Side-chain swaps in a nanobody against a DUF2507 protein

The target is a DUF2507 domain-containing protein from Bacillales.

Target sequence: MTSNENKTVPVFGYDILRDYLLPTILGKHEKDVLYWAGKDLARQFPCMDIQLIISFFEDAGWGNLTLTEEEKDGYVFQLTNDVELLKITERSFRIEAGFIAQQIQAINGCLTECYDEKFEKQQRITFTVKWDRKEKME

Starting nanobody, numbered sequentially along the chain: QWQLVESGGGLVQAGGSLRLSCTASGFTISSRMSGWYRQTAGNEREWVAFITRDGETYYADSVKGRFTISRDNAKNTVYLQMNSLKPEDTAVYYCATNEGDRPGFLSWGQGTPVTVSS

The two are predicted to dock like this:
């Protein structure tokens, strides 16, 4: 029986790109550019449902995403990491926020935004997704 | 009220072709993303293909080049054309859409079994 294994790279290599090169290249514009980049990434890797978004987070090494609240015009997700501590202090999570916003917008057809909030002591990021049913995307 | 009805499954020899159909009633299929999942015994359902509201198509790596998803809005129907079938394509195939009221959650058809014999 032949196994199919995904290729892996050292976490340090990922951390170099994510925590050192991107902030250096982007400077003071990092958060806004990363939010837009996250939306563009979502267009390249569209997800039909929330479970595929969750799977993408795991496949990309972004962490363990769970849906914790469901509201009429929004969702709340929690991000944790079972393997290593989240790099909450130094890392921007605007890529993840933009990715979630664009995926949900594509799914429901409504203008959608996502806010991230860091809880360093709890090693958790909260993503609050809100959409506006009056502003449909054509 | 809302239904998805699959058809077109059956028994086919390896190398053969089948076309699955999924007809929606109670809603307009083109107003939502739609797609196909499949499930083999003892496993979770796995994604096969989906089509966006704008008509863009996406495929799992295991079926790229062999399967084609399409939509006929006049018939309110989504199709999966399966070519060059392999025994590992044997599964129950499910049509799915994401719901407007709960974005990101799926509604399912009843499934249509496909068996590919060697």
């Amino acid at each position: 029986m032949t196994s199919n294994e995904n290729k892996t790279v050292p976490v340090f290599g990922y951390d170099i790109l994510r925590d050192y090169l991107l902030p250096t290249i982007l400077g003071k514009h990092e958060k806004d550019v990363l939010y837009w980049a996250g939306k563009d990434l979502a267009r390249q890797f569209p997800c039909m449902d929330i479970q595929l978004i969750i799977s993408f987070f795991e496949d990309a090494g972004w962490g363990n995403l769970t849906l914790t609240e469901e509201e009429k015009d929004g969702y709340v997700f929690q991000l944790t990491n079972d393997v290593e501590l989240l790099k909450i202090t130094e890392r921007s999570f605007r890529i993840e926020a933009g990715f979630i916003a664009q995926q949900i917008q594509a799914i429901n057809g409504c203008l959608t935004e996502c806010y991230d909030e860091k809880f360093e002591k709890q090693q958790r990021i909260t993503f609050t997704v809100k959409w506006d049913r009056k502003e449909k995307m054509e | 009220q809302w239904q998805l009805v699959e058809s077109g499954g059956g028994l086919v020899q390896a190398g053969g072709s089948l076309r699955l159909s999924c007809t929606a009633s109670g809603f307009t299929i083109s107003s939502r993303m739609s797609g196909w999942y499949r499930q083999t015994a003892g496993n979770e359902r796995e994604w096969v293909a989906f089509i966006t509201r704008d008509g863009e198509t996406y495929y799992a790596d295991s079926v790229k080049g062999r399967f084609t998803i399409s939509r006929d809005n006049a018939k309110n129907t989504v199709y999966l054309q399966m070519n060059s079938l392999k025994p590992e394509d044997t599964a129950v195939y499910y049509c799915a859409t994401n719901e407007g009221d709960r974005p990101g959650f799926l509604s399912w058809g009843q499934g249509t079994p496909v068996t590919v014999s060697s």

All structures and binding effects described here are computed predictions, and none has been measured.

The first variant changes the binder's leucine 106 to histidine, and in predicted binding the starting design holds a large advantage. Leu106, in the CDR3 loop, lies against the target's Met48 and Asp49. With histidine there, the nanobody cannot be placed reliably on the target. A flat, polar ring may be a poor substitute for leucine beside the methionine. The starting sequence remains the working design.

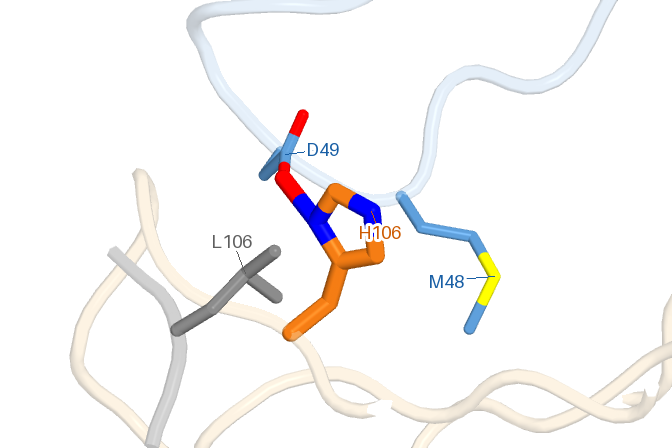
Leucine 106 to histidine, with the old side chain in gray, the new one in orange and the target's Met48 and Asp49 in blue. Each close-up shows one of several predicted models, with close polar atoms joined by dashes; the description keeps to bonds found in a majority of the models.

Changing the same leucine 106 to isoleucine hurts predicted binding badly. Again no dependable complex emerges. Isoleucine matches leucine in size and hydrophobicity but branches closer to the backbone, which suggests that shape matters beside the target's Met48 and Asp49. Leu106 stays.

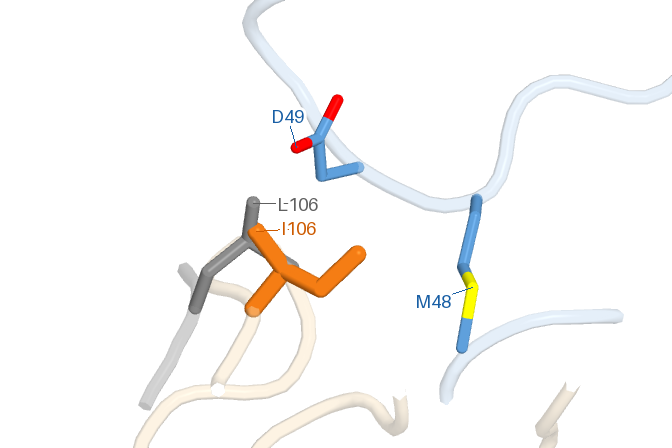
Leucine 106 to isoleucine, beside the target's Met48 and Asp49.

Swapping the binder's arginine 102 to alanine is predicted to weaken the interface greatly. This CDR3 arginine rests against the target's Glu70 and forms a salt bridge with it. Alanine has neither the reach nor the charge to do the same, which plausibly explains why the variant has no well-defined binding position. The swap is dropped.

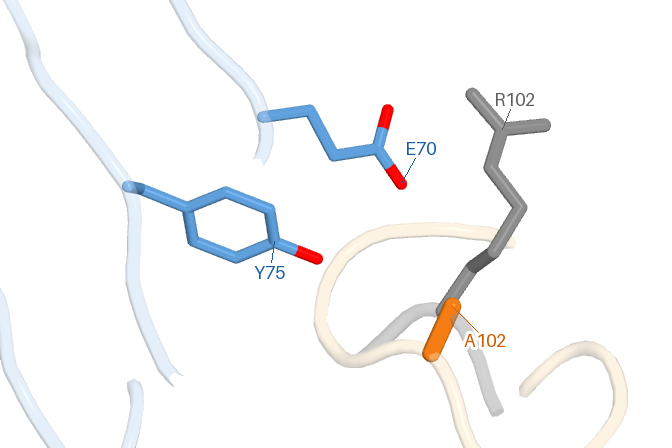
Arginine 102 to alanine, overlaid on the earlier design's pose, with the target's Glu70 and Tyr75.

A variant with the binder's isoleucine 29 changed to valine has much higher predicted affinity than the working design. Neither side chain at this CDR1 position keeps a steady contact with the target. Elsewhere, the binder's Trp47 gains a contact with the target's Met1. The smaller residue might let the loop settle differently, but the contacts do not explain so large an effect. Val29 is carried forward.

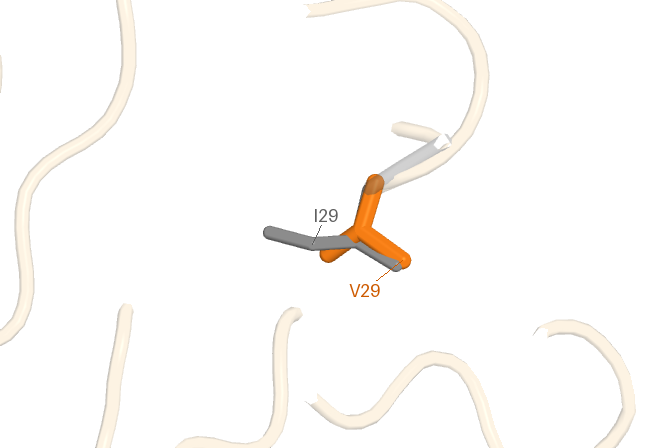
Isoleucine 29 to valine, with no target residue near enough to draw.

Placed in the new working design, arginine 102 to lysine shifts predicted binding unfavorably. Lysine keeps the salt bridge to the target's Glu70 but no longer lies closely against that residue, which the binder's Phe105 now touches. Positive charge alone therefore seems insufficient, and arginine's broad guanidinium group may pair better with the carboxylate. Arg102 is retained.

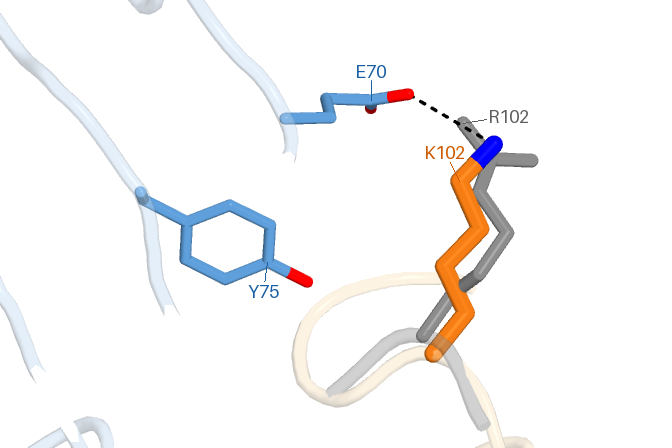
Arginine 102 to lysine, with the target's Glu70 and Tyr75.

Two swaps in the binder's CDR2, phenylalanine 50 to arginine and arginine 53 to histidine, are together a large loss for predicted binding. The Phe50 ring covers the target's Pro46, Cys47 and Met48, whereas arginine offers a hydrogen bond to the Cys47 backbone. At position 53, a hydrogen bond to the backbone of the target's Asn108 gives way to contact with its Gly109.

Nearby, the binder's Tyr37 gains the target's Met48, while its Trp47 and Arg102 lose their packing against the target's Met1 and Glu70, respectively. Putting a charge on a nonpolar patch is a likely cost, but the two swaps cannot be judged separately. Neither is kept.

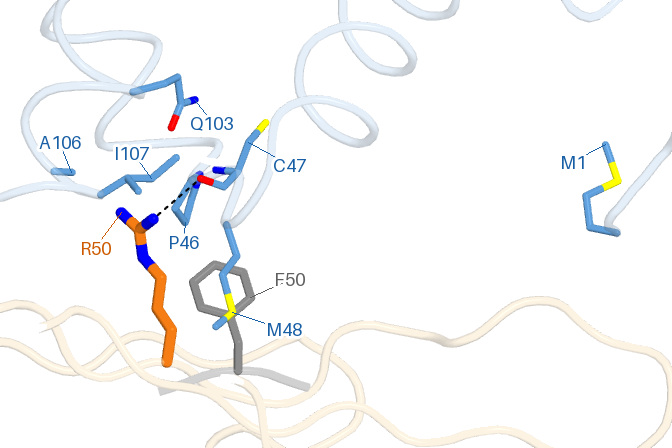
Phenylalanine 50 to arginine, among target residues including Pro46, Cys47 and Met48.

When the binder's glycine 100 to glutamate is set against the working design, the predicted advantage goes to the variant. Gly100, in CDR3, only grazes the target's Arg133, and glutamate has no lasting target contact. However, the binder's Pro103 now nestles against the target's Tyr75, Ile104 and Ile107, although Trp47 and Arg102 give up their packing against the target's Met1 and Glu70. Replacing a flexible glycine may favor a loop shape that seats the proline better. Glu100 joins Val29 in the working design.

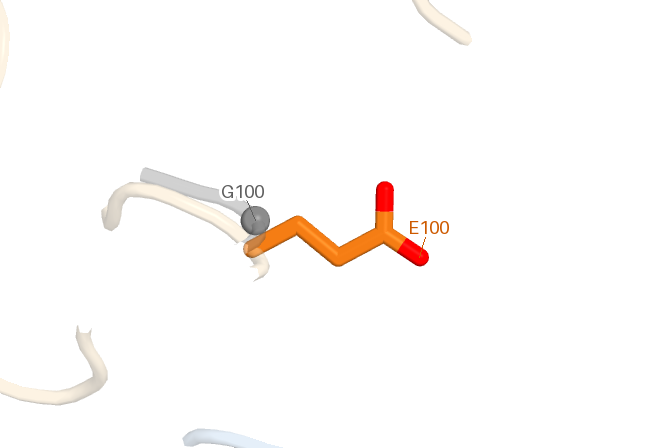
Glycine 100 to glutamate, with no target residue near enough to draw.

Changing the binder's proline 103 to leucine along with leucine 106 to phenylalanine severely hurts predicted binding. Pro103 sits among the target's Tyr75, Ile104, Ile107, Asn108 and Trp131, and its backbone hydrogen bonds to Tyr75. Leu106 meets the target's Met48 and Asp49. The variant yields no trustworthy complex, so its contacts cannot be read. Loss of proline's rigidity, extra bulk at 106 or both could be responsible, and the pair is set aside.

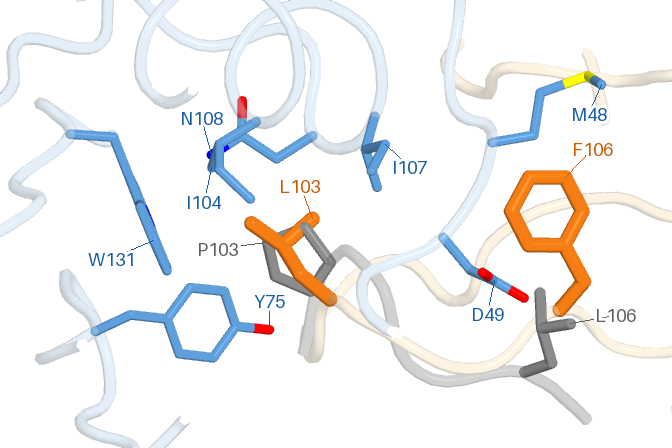
Proline 103 to leucine and leucine 106 to phenylalanine, with target residues including Met48, Asp49, Tyr75 and Trp131.

Arginine 102 to lysine, combined with phenylalanine 105 to serine in the same binder loop, is predicted to weaken the interface sharply. Phe105 spreads across the target's Ile50, Leu67, Glu70 and Tyr75, while the small, polar serine merely brushes Tyr75. Lysine this time makes no salt bridge and only skims the target's Glu70 and Tyr75. Losing the ring probably adds to the cost already seen with lysine alone. The working design is unchanged.

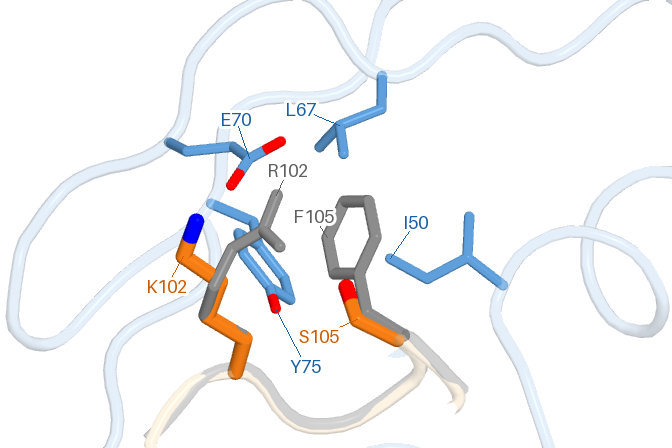
Phenylalanine 105 to serine and arginine 102 to lysine, with the target's Ile50, Leu67, Glu70 and Tyr75.

The variant with the binder's glycine 35 changed to serine has far lower predicted affinity. Gly35, in CDR1, scarcely reaches the target's Met48. Serine presses against it, but the binder's Leu106 loses its own contact with that methionine. The inference is that glycine leaves room for the methionine to meet the leucine, so a new contact here displaces a more useful one. Gly35 stays.

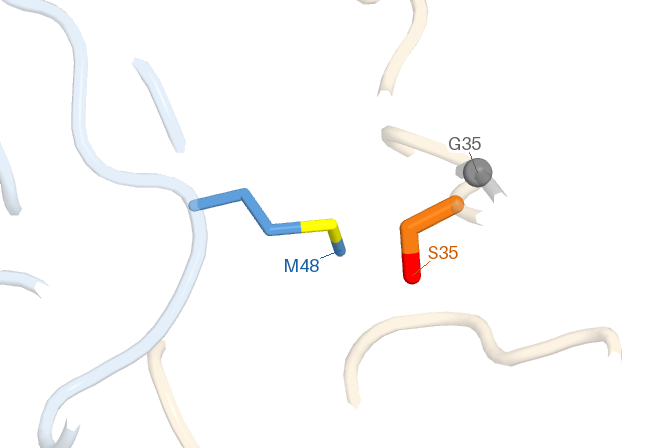
Glycine 35 to serine, next to the target's Met48.

In the working design, methionine 33 to leucine moves predicted binding in an unfavorable direction. This CDR1 methionine touches the target's Met48, Ala106 and Ile107. Leucine keeps Met48 and Ile107 but misses Ala106, and a salt bridge between the binder's Asp101 and the target's Arg133 also disappears. A flexible, unbranched chain may fit better here, though the cost could equally lie in the lost salt bridge. Met33 is kept.

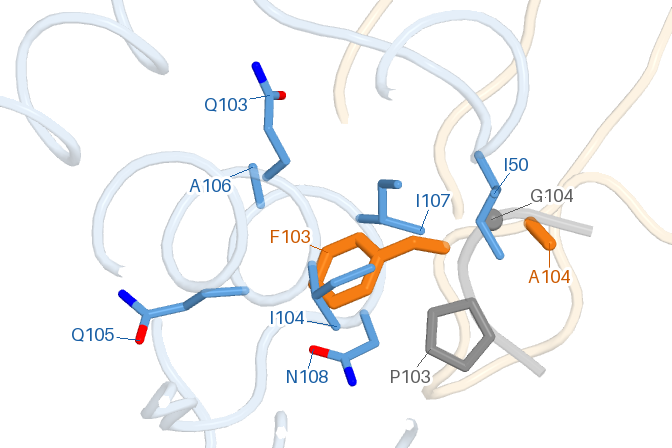
Methionine 33 to leucine, with the target's Cys47, Met48, Ala106 and Ile107.

Arginine 53 to threonine with tyrosine 58 to phenylalanine, both in the binder's CDR2, is a loss for predicted binding. In the current complex Arg53 forms a salt bridge with the target's Glu138, and threonine finds no consistent partner. Either ring at position 58 rests on the target's Pro46. The contacts point toward position 53, but this variant does not isolate it. Neither swap is adopted.

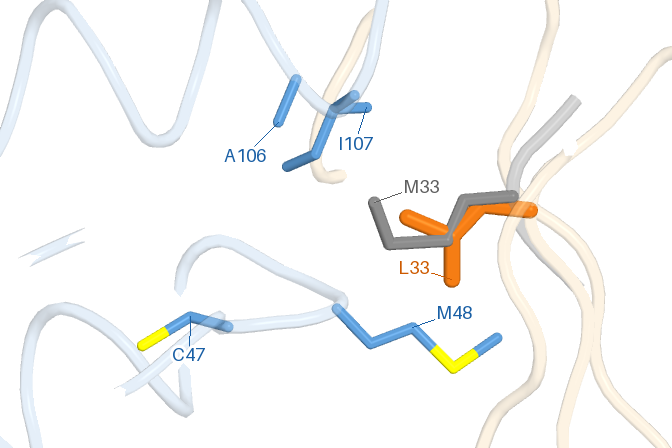

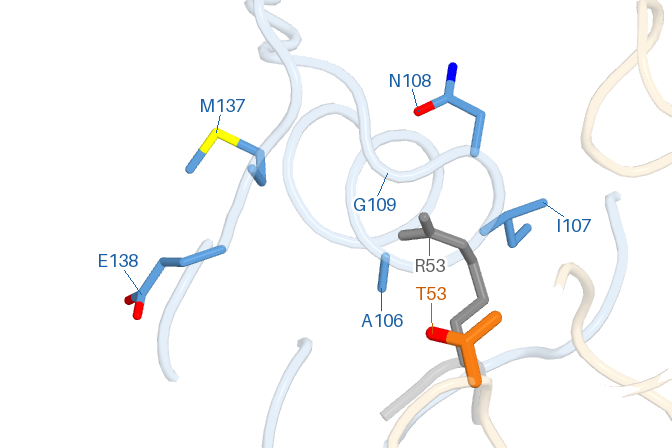

Arginine 53 to threonine, with target residues including Ile107, Asn108 and Glu138.

Comparing the binder's glycine 104 to asparagine with the working design gives the working design a large predicted advantage. Gly104, in CDR3, makes a backbone-to-backbone hydrogen bond with the target's Ile50. With asparagine, the nanobody's placement becomes uncertain. A polar amide may be ill suited to the hydrophobic surroundings of that isoleucine, although there are no reliable new contacts to confirm this. The swap is dropped.

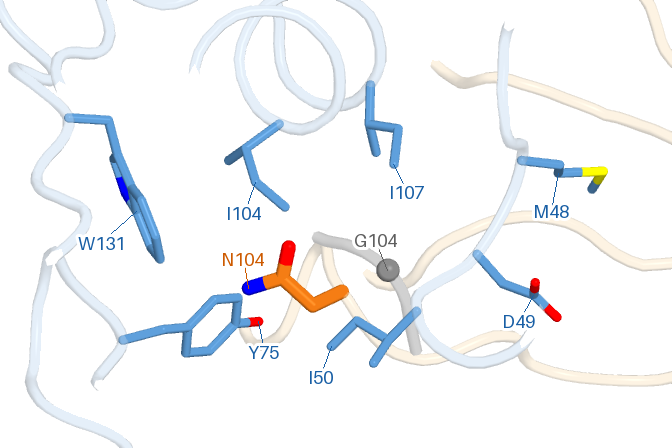
Glycine 104 to asparagine, overlaid on the earlier design's pose, with target residues including Ile50, Tyr75, Ile104 and Ile107.

Changing the binder's serine 34 to methionine and glycine 104 to leucine helps predicted binding. Position 34, in CDR1, has only glancing contact with the target's Met48 before and after. Leu104 preserves the backbone hydrogen bond to the target's Ile50 and lodges its side chain among the target's Asp49, Ile50, Ile53, Tyr75, Ile104 and Ile107. The binder's Tyr37 also settles against the target's Asp49, while Met33, Pro103 and Phe105 lose touch with the target's Ala106, Asn108 and Glu70, respectively.

Filling a largely hydrophobic pocket is the likeliest explanation, and it would account for leucine and asparagine faring so differently despite their similar size. A contribution from Met34 cannot be excluded. Both swaps enter the working design.

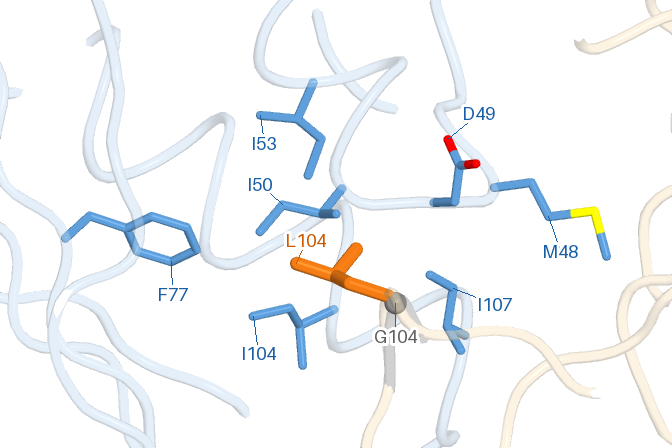
Glycine 104 to leucine, among target residues including Ile50, Ile53, Phe77, Ile104 and Ile107.

A variant with the binder's tyrosine 58 changed to phenylalanine has predicted affinity similar to the working design's. Both rings lie on the target's Pro46, so the hydroxyl appears dispensable. The binder's Arg53 gains a hydrogen bond to the backbone of the target's Ala106, without evident benefit. The tie hints that threonine 53 caused the earlier paired loss, although the surrounding sequence has since changed. Tyr58 remains.

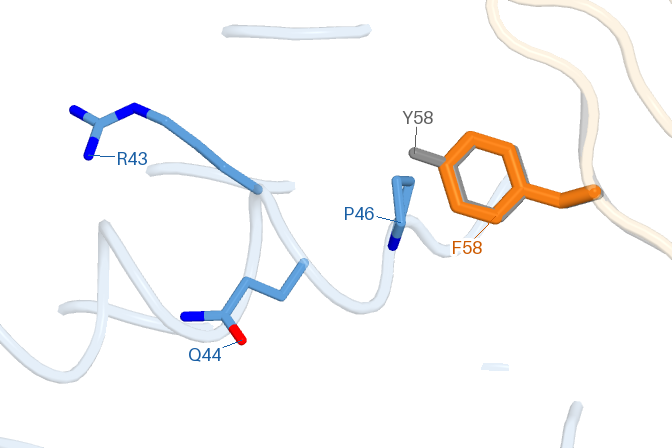
Tyrosine 58 to phenylalanine, with the target's Arg43, Gln44 and Pro46.

Arginine 53 to glutamate, placed in the working design, leaves predicted binding about where it was. Here Arg53 hydrogen bonds to the backbone of the target's Ile107, while glutamate makes no persistent contact. The binder's Pro103 also loses its hydrogen bond to the target's Tyr75, and Leu104 its contact with the target's Ile107. Arg53 has changed partners from one complex to another, which suggests a peripheral role and may explain why reversing its charge is tolerated. The swap is not carried forward.

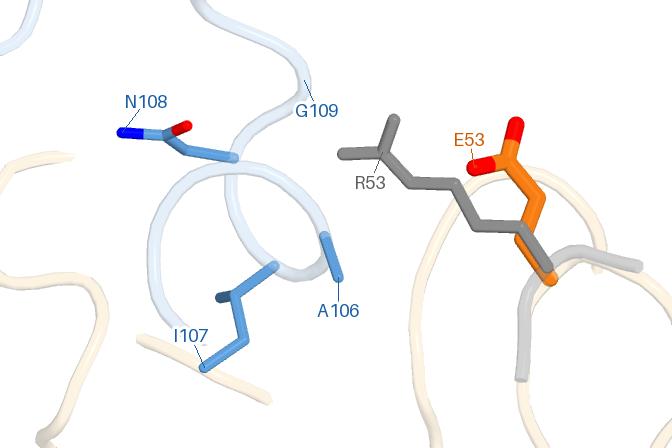
Arginine 53 to glutamate, with the target's Ala106, Ile107, Asn108 and Gly109.

The best design overall combines isoleucine 29 to valine, serine 34 to methionine, glycine 100 to glutamate and glycine 104 to leucine. Its complex is modelled with confidence, and it is predicted to bind far better than the starting nanobody.

Final sequence: QWQLVESGGGLVQAGGSLRLSCTASGFTVSSRMMGWYRQTAGNEREWVAFITRDGETYYADSVKGRFTISRDNAKNTVYLQMNSLKPEDTAVYYCATNEEDRPLFLSWGQGTPVTVSS

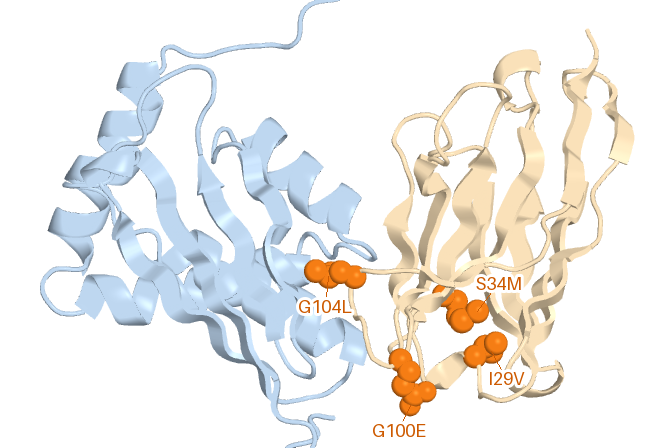
The whole final complex, with the target in pale blue, the binder in pale orange and the side chains that differ from the start as orange spheres.

The predictions favor a binder whose CDR3 brings well-fitted nonpolar side chains to the target's hydrophobic surface. That means proline at 103 against the target's Tyr75 and Trp131, leucine at 104 among its isoleucines, phenylalanine at 105 over its Ile50 and Leu67, and leucine at 106 beside its Met48. Polar contacts complete the fit: Arg102 and Asp101 pair with the target's Glu70 and Arg133, while Tyr37 and Asn98 hydrogen bond to its Asp49 and its Met48 backbone.

Around the target's Pro46 and Met48, the predictions favor methionine at binder position 33, glycine at 35 and aromatic rings at 50 and 58. Val29 and Glu100 appear to help indirectly, and the final design tolerates glutamate at 53 or phenylalanine at 58. The preferences at 50, 103 and 105, and for leucine at 104, rest on paired swaps and are less certain. The changes the predictions warn against are replacing Arg102, even with lysine, altering the shape of Leu106 or Met33, crowding position 35, and putting polar or charged side chains where the binder meets the target's nonpolar patches.